Q: The target is a 2Fe-2S ferredoxin-type domain-containing protein from Myxococcales.

Target sequence: MPEITFESSDGSQKKTVNAPEGGALADLCDDHAAPIPFSCRSASCATCHIEVIEGADALLPPEEEELDVLDAVCSKPPKYRLACCAKLRAGAGKVIVRAQNEY

Starting minibinder: SWRRRFERILKRLRVSEKHLEEARRLIERLRKELDEELMEEIVELMEFIVEEGERDHREIRRKRKKIFSRGLPPEIRKMIVKLFNIIWHFASQ

The predicted pose of the binder on its target:
């Protein structure tokens, strides 16, 4: 089923959400108290930096602003994303992402 | 000086004791590796985040891009970003 698991940076917290209609990862995190930190929510910081452990193809491709932040932290899509910019496709398979920051 | 400005930012934001220790550690590490001009630019962006963070994301991205256009080593880049993340964390309160 279309589900996404959000993991905290140290792996101590995990939240699995059924999201058959997809949606913005930030909204899913807010609605379900997922353990991904956010600050700017607009690709101005790197607080919501995540590694995509599984299911990278289920996320819509990044745009220029996200790419600039990823480049600053020496990371590349699709393996690394900013959760505030990422959107999950409807009907996506299993996705697992892990926060890179505690705050 | 940038050092006085840095401390003023941390005080204004009421950065927690845990994050103060980390921020001061990061700035001291960066000071040993970077020249004065770059340190000034980093602190200038921190000030801009505090004053304009929610209103002018485009200018923040432009200033950040200028800093990172220098071809800095990955370790240095990550320290700078971690410092900015701390500032963003408390500025968004």
């Amino acid at each position: 089923m279309p589900e996404i698991t959000f993991e905290s940076s140290d792996g101590s917290q995990k939240k699995t959400v059924n999201a058959p209609e997809g949606g913005a990862l930030a909204d899913l995190c807010d609605d379900h108290a997922a353990p991904i930190p956010f600050s700017c929510r607009s690709a101005s910081c790197a607080t919501c930096h995540i590694e995509v452990i599984e299911g990278a193809d289920a996320l819509l491709p990044p745009e220029e602003e996200e790419l600039d932040v990823l480049d600053a932290v020496c990371s590349k899509p699709p393996k690394y994303r900013l959760a505030c910019c990422a959107k999950l496709r409807a009907g996506a398979g299993k996705v697992i992402v892990r926060a890179q920051n505690e705050y | 000086s940038w050092r006085r400005r840095f401390e003023r930012i941390l005080k204004r934001l009421r950065v927690s004791e845990k994050h103060l220790e980390e921020a001061r550690r990061l700035i001291e590490r960066l000071r040993k590796e970077l020249d004065e001009e770059l340190m000034e630019e980093i602190v200038e962006l921190m000030e801009f985040i505090v004053e304009e963070g929610e209103r002018d994301h485009r200018e923040i991205r432009r200033k950040r891009k200028k800093i990172f256009s220098r071809g800095l080593p990955p370790e240095i880049r990550k320290m700078i970003v971690k410092l900015f993340n701390i500032i963003w964390h408390f500025a968004s309160q």

A: Every structure and binding outcome here comes from computation, not experiment.

Q: The first step is N85G, in the binder's helix 5, where N85 hydrogen-bonds to the backbone of target A46. How does it fare?

A: It ranks lower than the start, which remains the incumbent. No reliable pose emerges. Glycine cannot make that side-chain bond and may also loosen the helix.

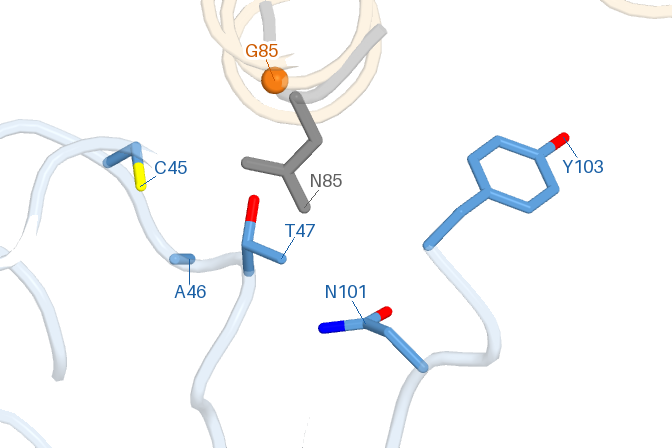
N85G near target A46 and T47, with the old side chain gray, the new one orange and target residues blue. Only one of the repeated predictions is pictured each time, with dashes for its possible hydrogen bonds; the text counts only contacts that most of the models share.

Q: What about E22R, in helix 2? Binder E22 hydrogen-bonds to target Y103.

A: The calculation disfavors it, and the pose is uncertain. Arginine may be a poor substitute for glutamate as the tyrosine's partner.

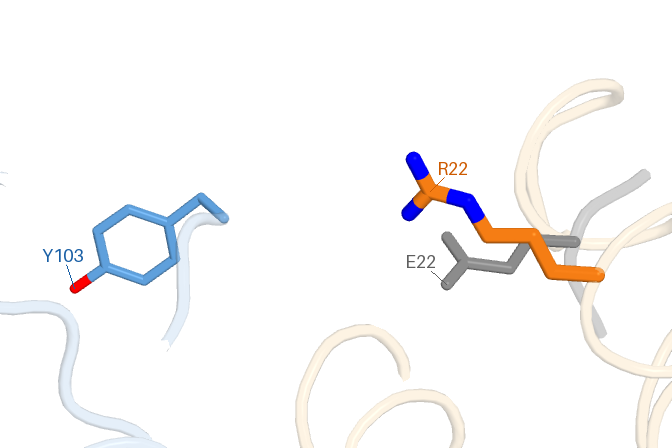
E22R beside target Y103.

Q: Next is K65R+R77E. In helix 4, K65 forms a salt bridge with target D68. In helix 5, R77 bonds to the backbone of target D71 and A72 and touches C74.

A: The pair is predicted to bind far worse, with no dependable pose. Glutamate beside an acidic stretch is a plausible cause, but neither mutation is tested alone.

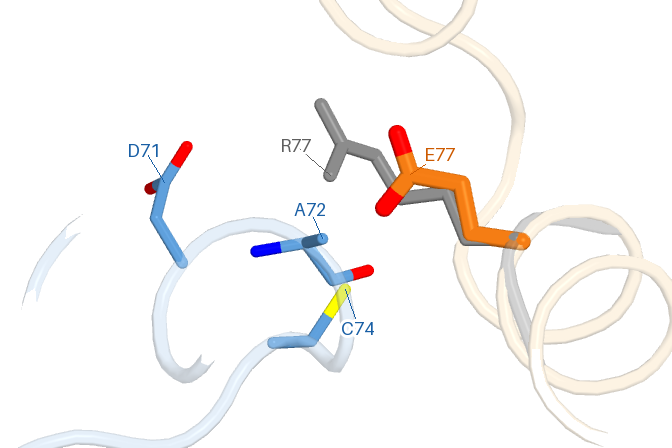
R77E near target D71, A72 and C74, with the variant laid onto the earlier design's pose.

Q: And N85D+S92L, both in helix 5? N85 has its bond to target A46, while S92 only grazes target S39.

A: This outperforms the start in silico and becomes the incumbent. D85 keeps the bond and also rests against A46, L92 settles against S39, and binder H89 gains contact with target Y103. Closer packing may help, though this step cannot divide the credit.

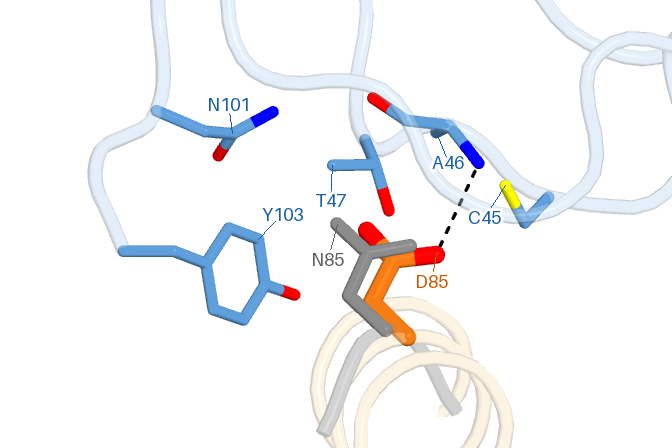
N85D near target C45, A46 and T47.

Q: R64A+F68E changes helix 4, where R64 bonds to the backbone of target A43 and S44, and F68 lies against target A72. What happens?

A: It is predicted to be severely damaging, and no trustworthy pose remains. Losing arginine's bulk and bonds could matter, as could placing a charge against nonpolar A72.

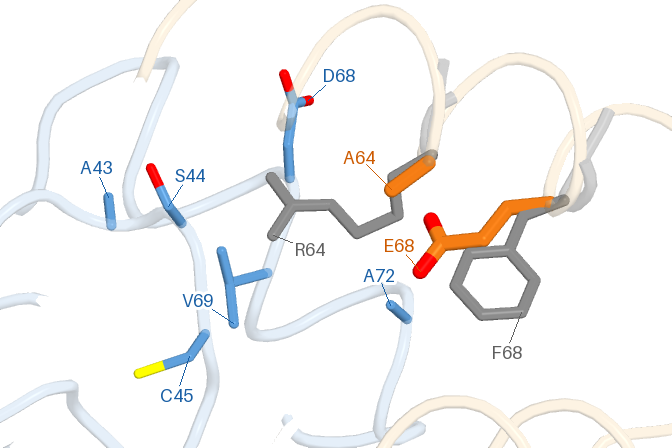
R64A+F68E near target A43, S44 and A72, with the variant laid onto the earlier design's pose.

Q: What does F68M do at that same contact with target A72?

A: It is favored by the calculation and carried forward. M68 only brushes A72. Binder R61 gains contact with target S44, and binder K78 with target C74, while binder R77 loses its bonds to target D71 and A72. Perhaps the flexible side chain lets the helices settle differently.

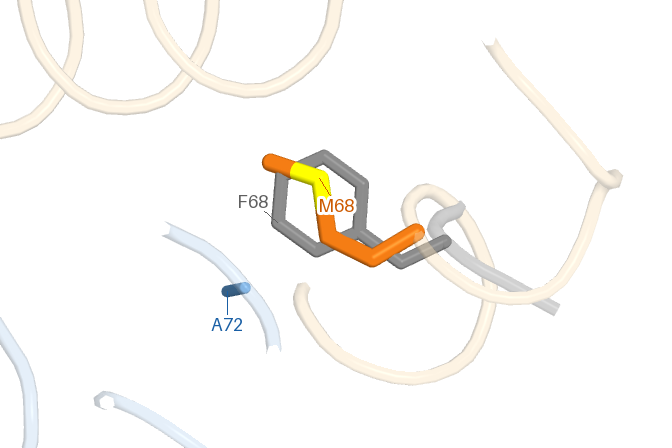
F68M beside target A72.

Q: Now R61Y, in helix 4. R61 bonds to the backbone of target S42 and touches A43, S44 and E65.

A: It ranks far lower, without a credible pose. A rigid, neutral ring probably cannot replace arginine's reach and positive charge near the target's glutamates.

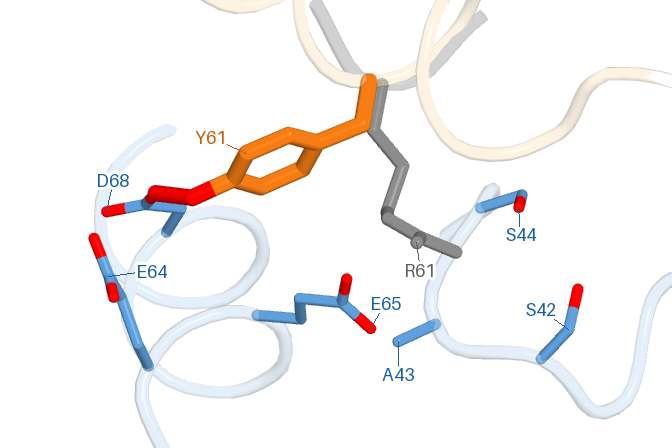
R61Y near target S42, S44, E64 and E65.

Q: How about K82N+W88I, in helix 5? K82 skims target N101. W88 covers target C40, S44 and C45 and bonds to the S44 backbone.

A: The variant underperforms badly in silico. N82 has no lasting contact and I88 reaches only C45, though binder H89 gains a bond to target S39. Losing tryptophan's broad surface is the likelier cause, but the mutations are not separated.

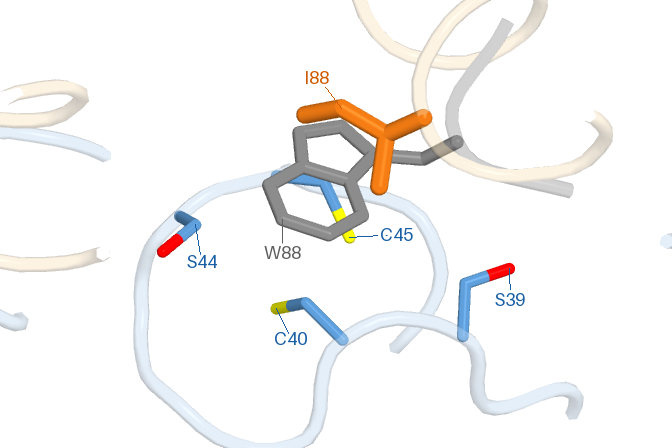
W88I near target C40, S44 and C45.

Q: R64M replaces the arginine that bonds to the backbone of target A43 and S44. Where does it rank?

A: Higher, making it the new incumbent. M64 has just a glancing contact with S44, so the contacts don't explain the gain, but those arginine bonds appear dispensable.

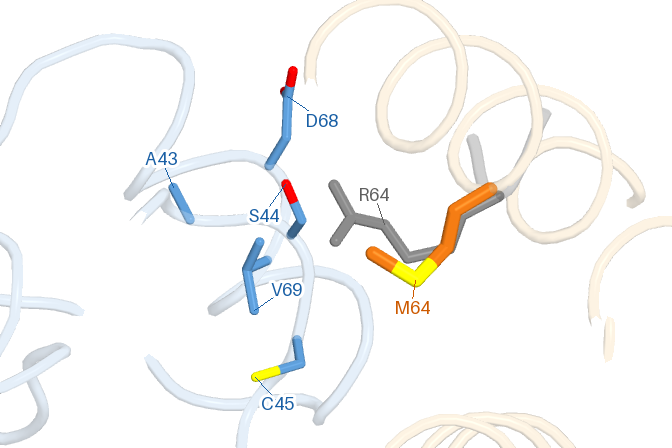
R64M near target A43, S44 and C45.

Q: What of W88M, at the tryptophan covering target C40, S44 and C45?

A: It is predicted to bind worse. M88 touches all three but loses the S44 backbone bond. Binder H57 gains a bond to S44 and binder L92 reaches C40, apparently without making up for the ring and its NH.

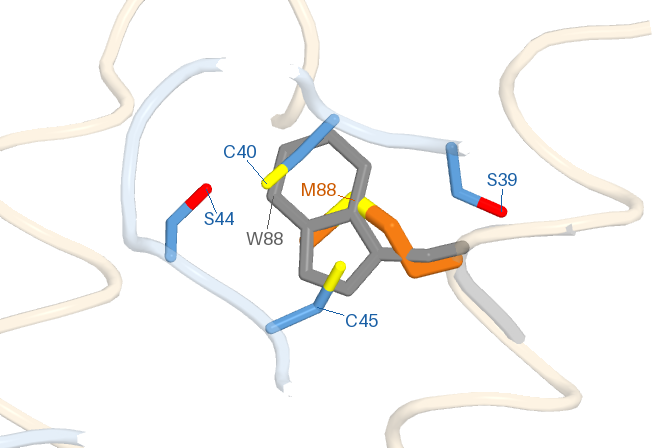
W88M near target C40, S44 and C45.

Q: D85N restores the original residue, where D85 bonds to and rests against target A46. The result?

A: The reversal is disfavored by the calculation. N85 makes the same contacts, and binder H19 gains one with target Y103. Aspartate itself therefore seems useful, perhaps because its charge accepts a backbone hydrogen bond more strongly.

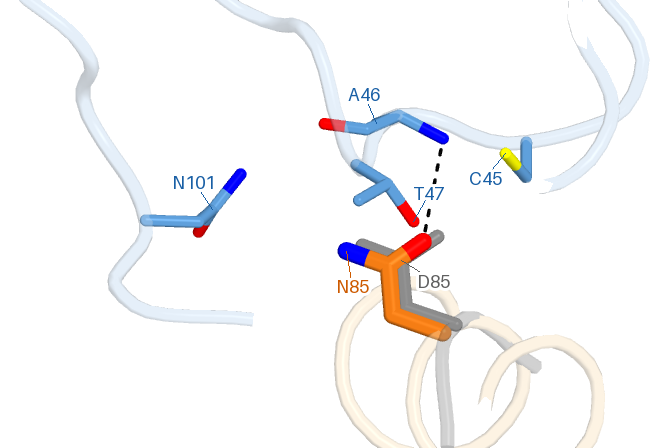
D85N near target C45, A46 and T47.

Q: And E28D, in helix 2, where E28 has no consistent target contact?

A: It ranks lower. D28 has none either, so the contacts offer no explanation. Aspartate's weaker helix preference is one possibility.

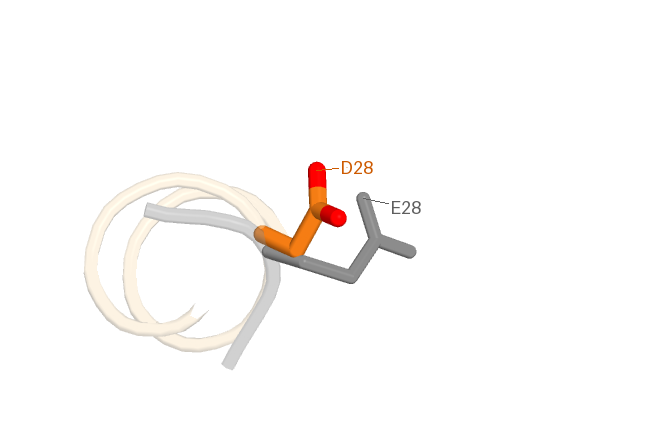
E28D, with no target residue close enough to be drawn.

Q: Next comes P74M, in helix 5. Binder P74 sits against target C74.

A: Predicted binding is much worse. M74 still touches the cysteine, but binder K78 loses contact with target V73. Proline's compact, rigid ring may help position this end of the helix.

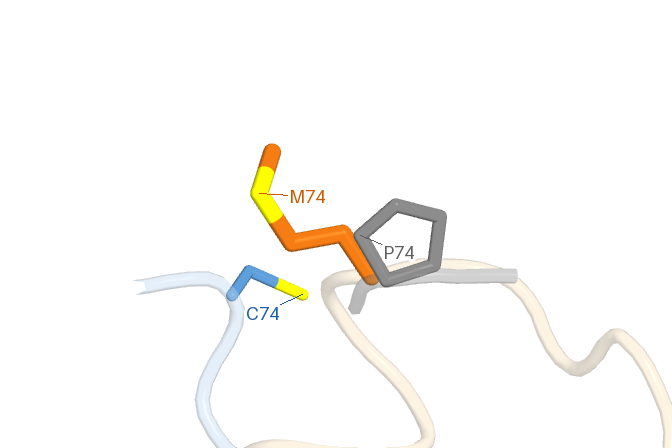
P74M beside target C74.

Q: What follows from L92D, given that L92 leans on target S39?

A: The calculation strongly disfavors it. D92 hardly reaches S39, although binder H19 and H57 gain contacts with target Y103 and C40, respectively. A short, charged side chain probably covers this spot poorly.

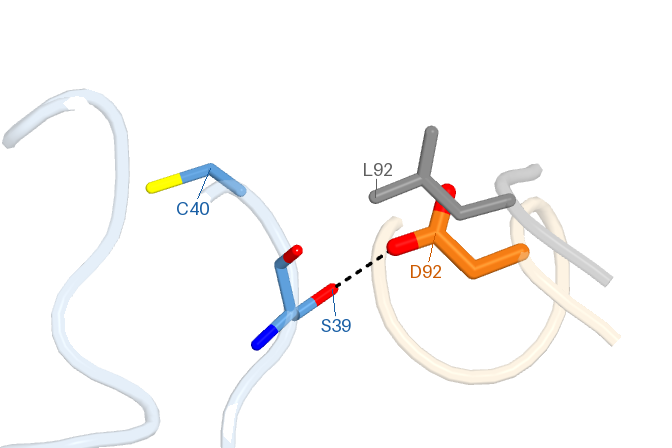
L92D near target S39 and C40.

Q: Take K66R+W88M. K66, in helix 4, has no persistent target contact, while W88 holds its patch on target C40, S44 and C45.

A: Together they underperform in silico. R66 makes no lasting contact, and M88 again loses the S44 backbone bond, while binder H57 and L92 gain contacts nearby. This resembles W88M alone, suggesting that K66R offers no rescue.

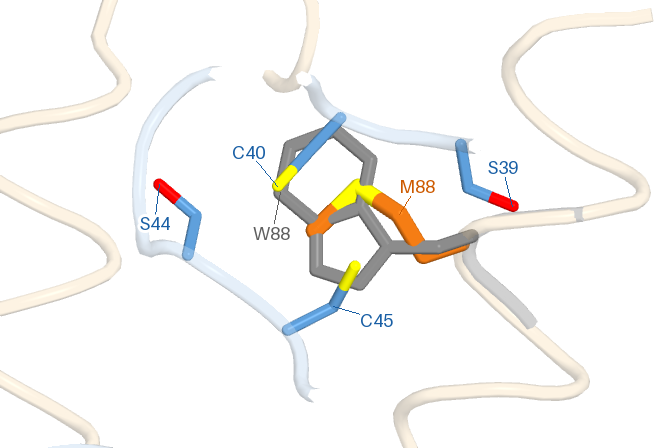
W88M near target S39, C40, S44 and C45.

Q: How does D85Q treat the aspartate's contact with target A46?

A: It is predicted to be highly damaging. Q85 bonds to the backbone of target C45 and A46, and binder H19 and E22 engage target Y103. However, binder H57 shifts its bond from target S42 to S44, binder W88 loses its S44 bond, and binder K78 leaves target V73. The longer side chain probably displaces its neighbors.

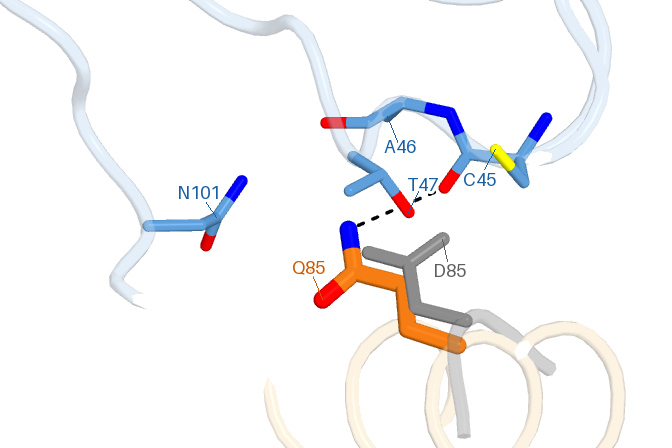
D85Q near target C45, A46 and T47.

Q: Which design is best overall?

A: The one carrying R64M+F68M+N85D+S92L, which is predicted to bind far better than the start and has a confidently modelled interface.

Final sequence: SWRRRFERILKRLRVSEKHLEEARRLIERLRKELDEELMEEIVELMEFIVEEGERDHREIRRKMKKIMSRGLPPEIRKMIVKLFDIIWHFALQ

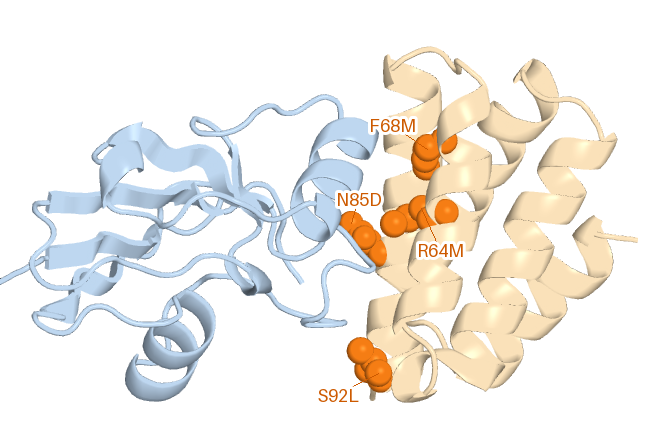
The final complex, with the target pale blue, the binder pale orange and side chains that differ from the start as orange spheres.

Q: What does this target want from a binder?

A: The predictions favor close coverage of the target's loop from S39 to A46. On the binder, that means a short, negative hydrogen-bond acceptor at 85, tryptophan's broad ring and NH at 88, arginine at 61 and leucine at 92. Methionine is preferred to arginine at 64 and to phenylalanine at 68, and proline to methionine at 74.

The model also has binder H57 bonding to target S42, binder K65 pairing with target D68, binder K78 and V81 against target V73, and binder H89 against target Y103, though none is tested alone.

The calculations argue against glycine, asparagine or glutamine at 85, smaller residues at 88, tyrosine at 61, aspartate at 28 or 92, and arginine at 22. Glutamate at 68 or 77, near the target's acidic helix, is also suspect, though that evidence comes only from paired mutations.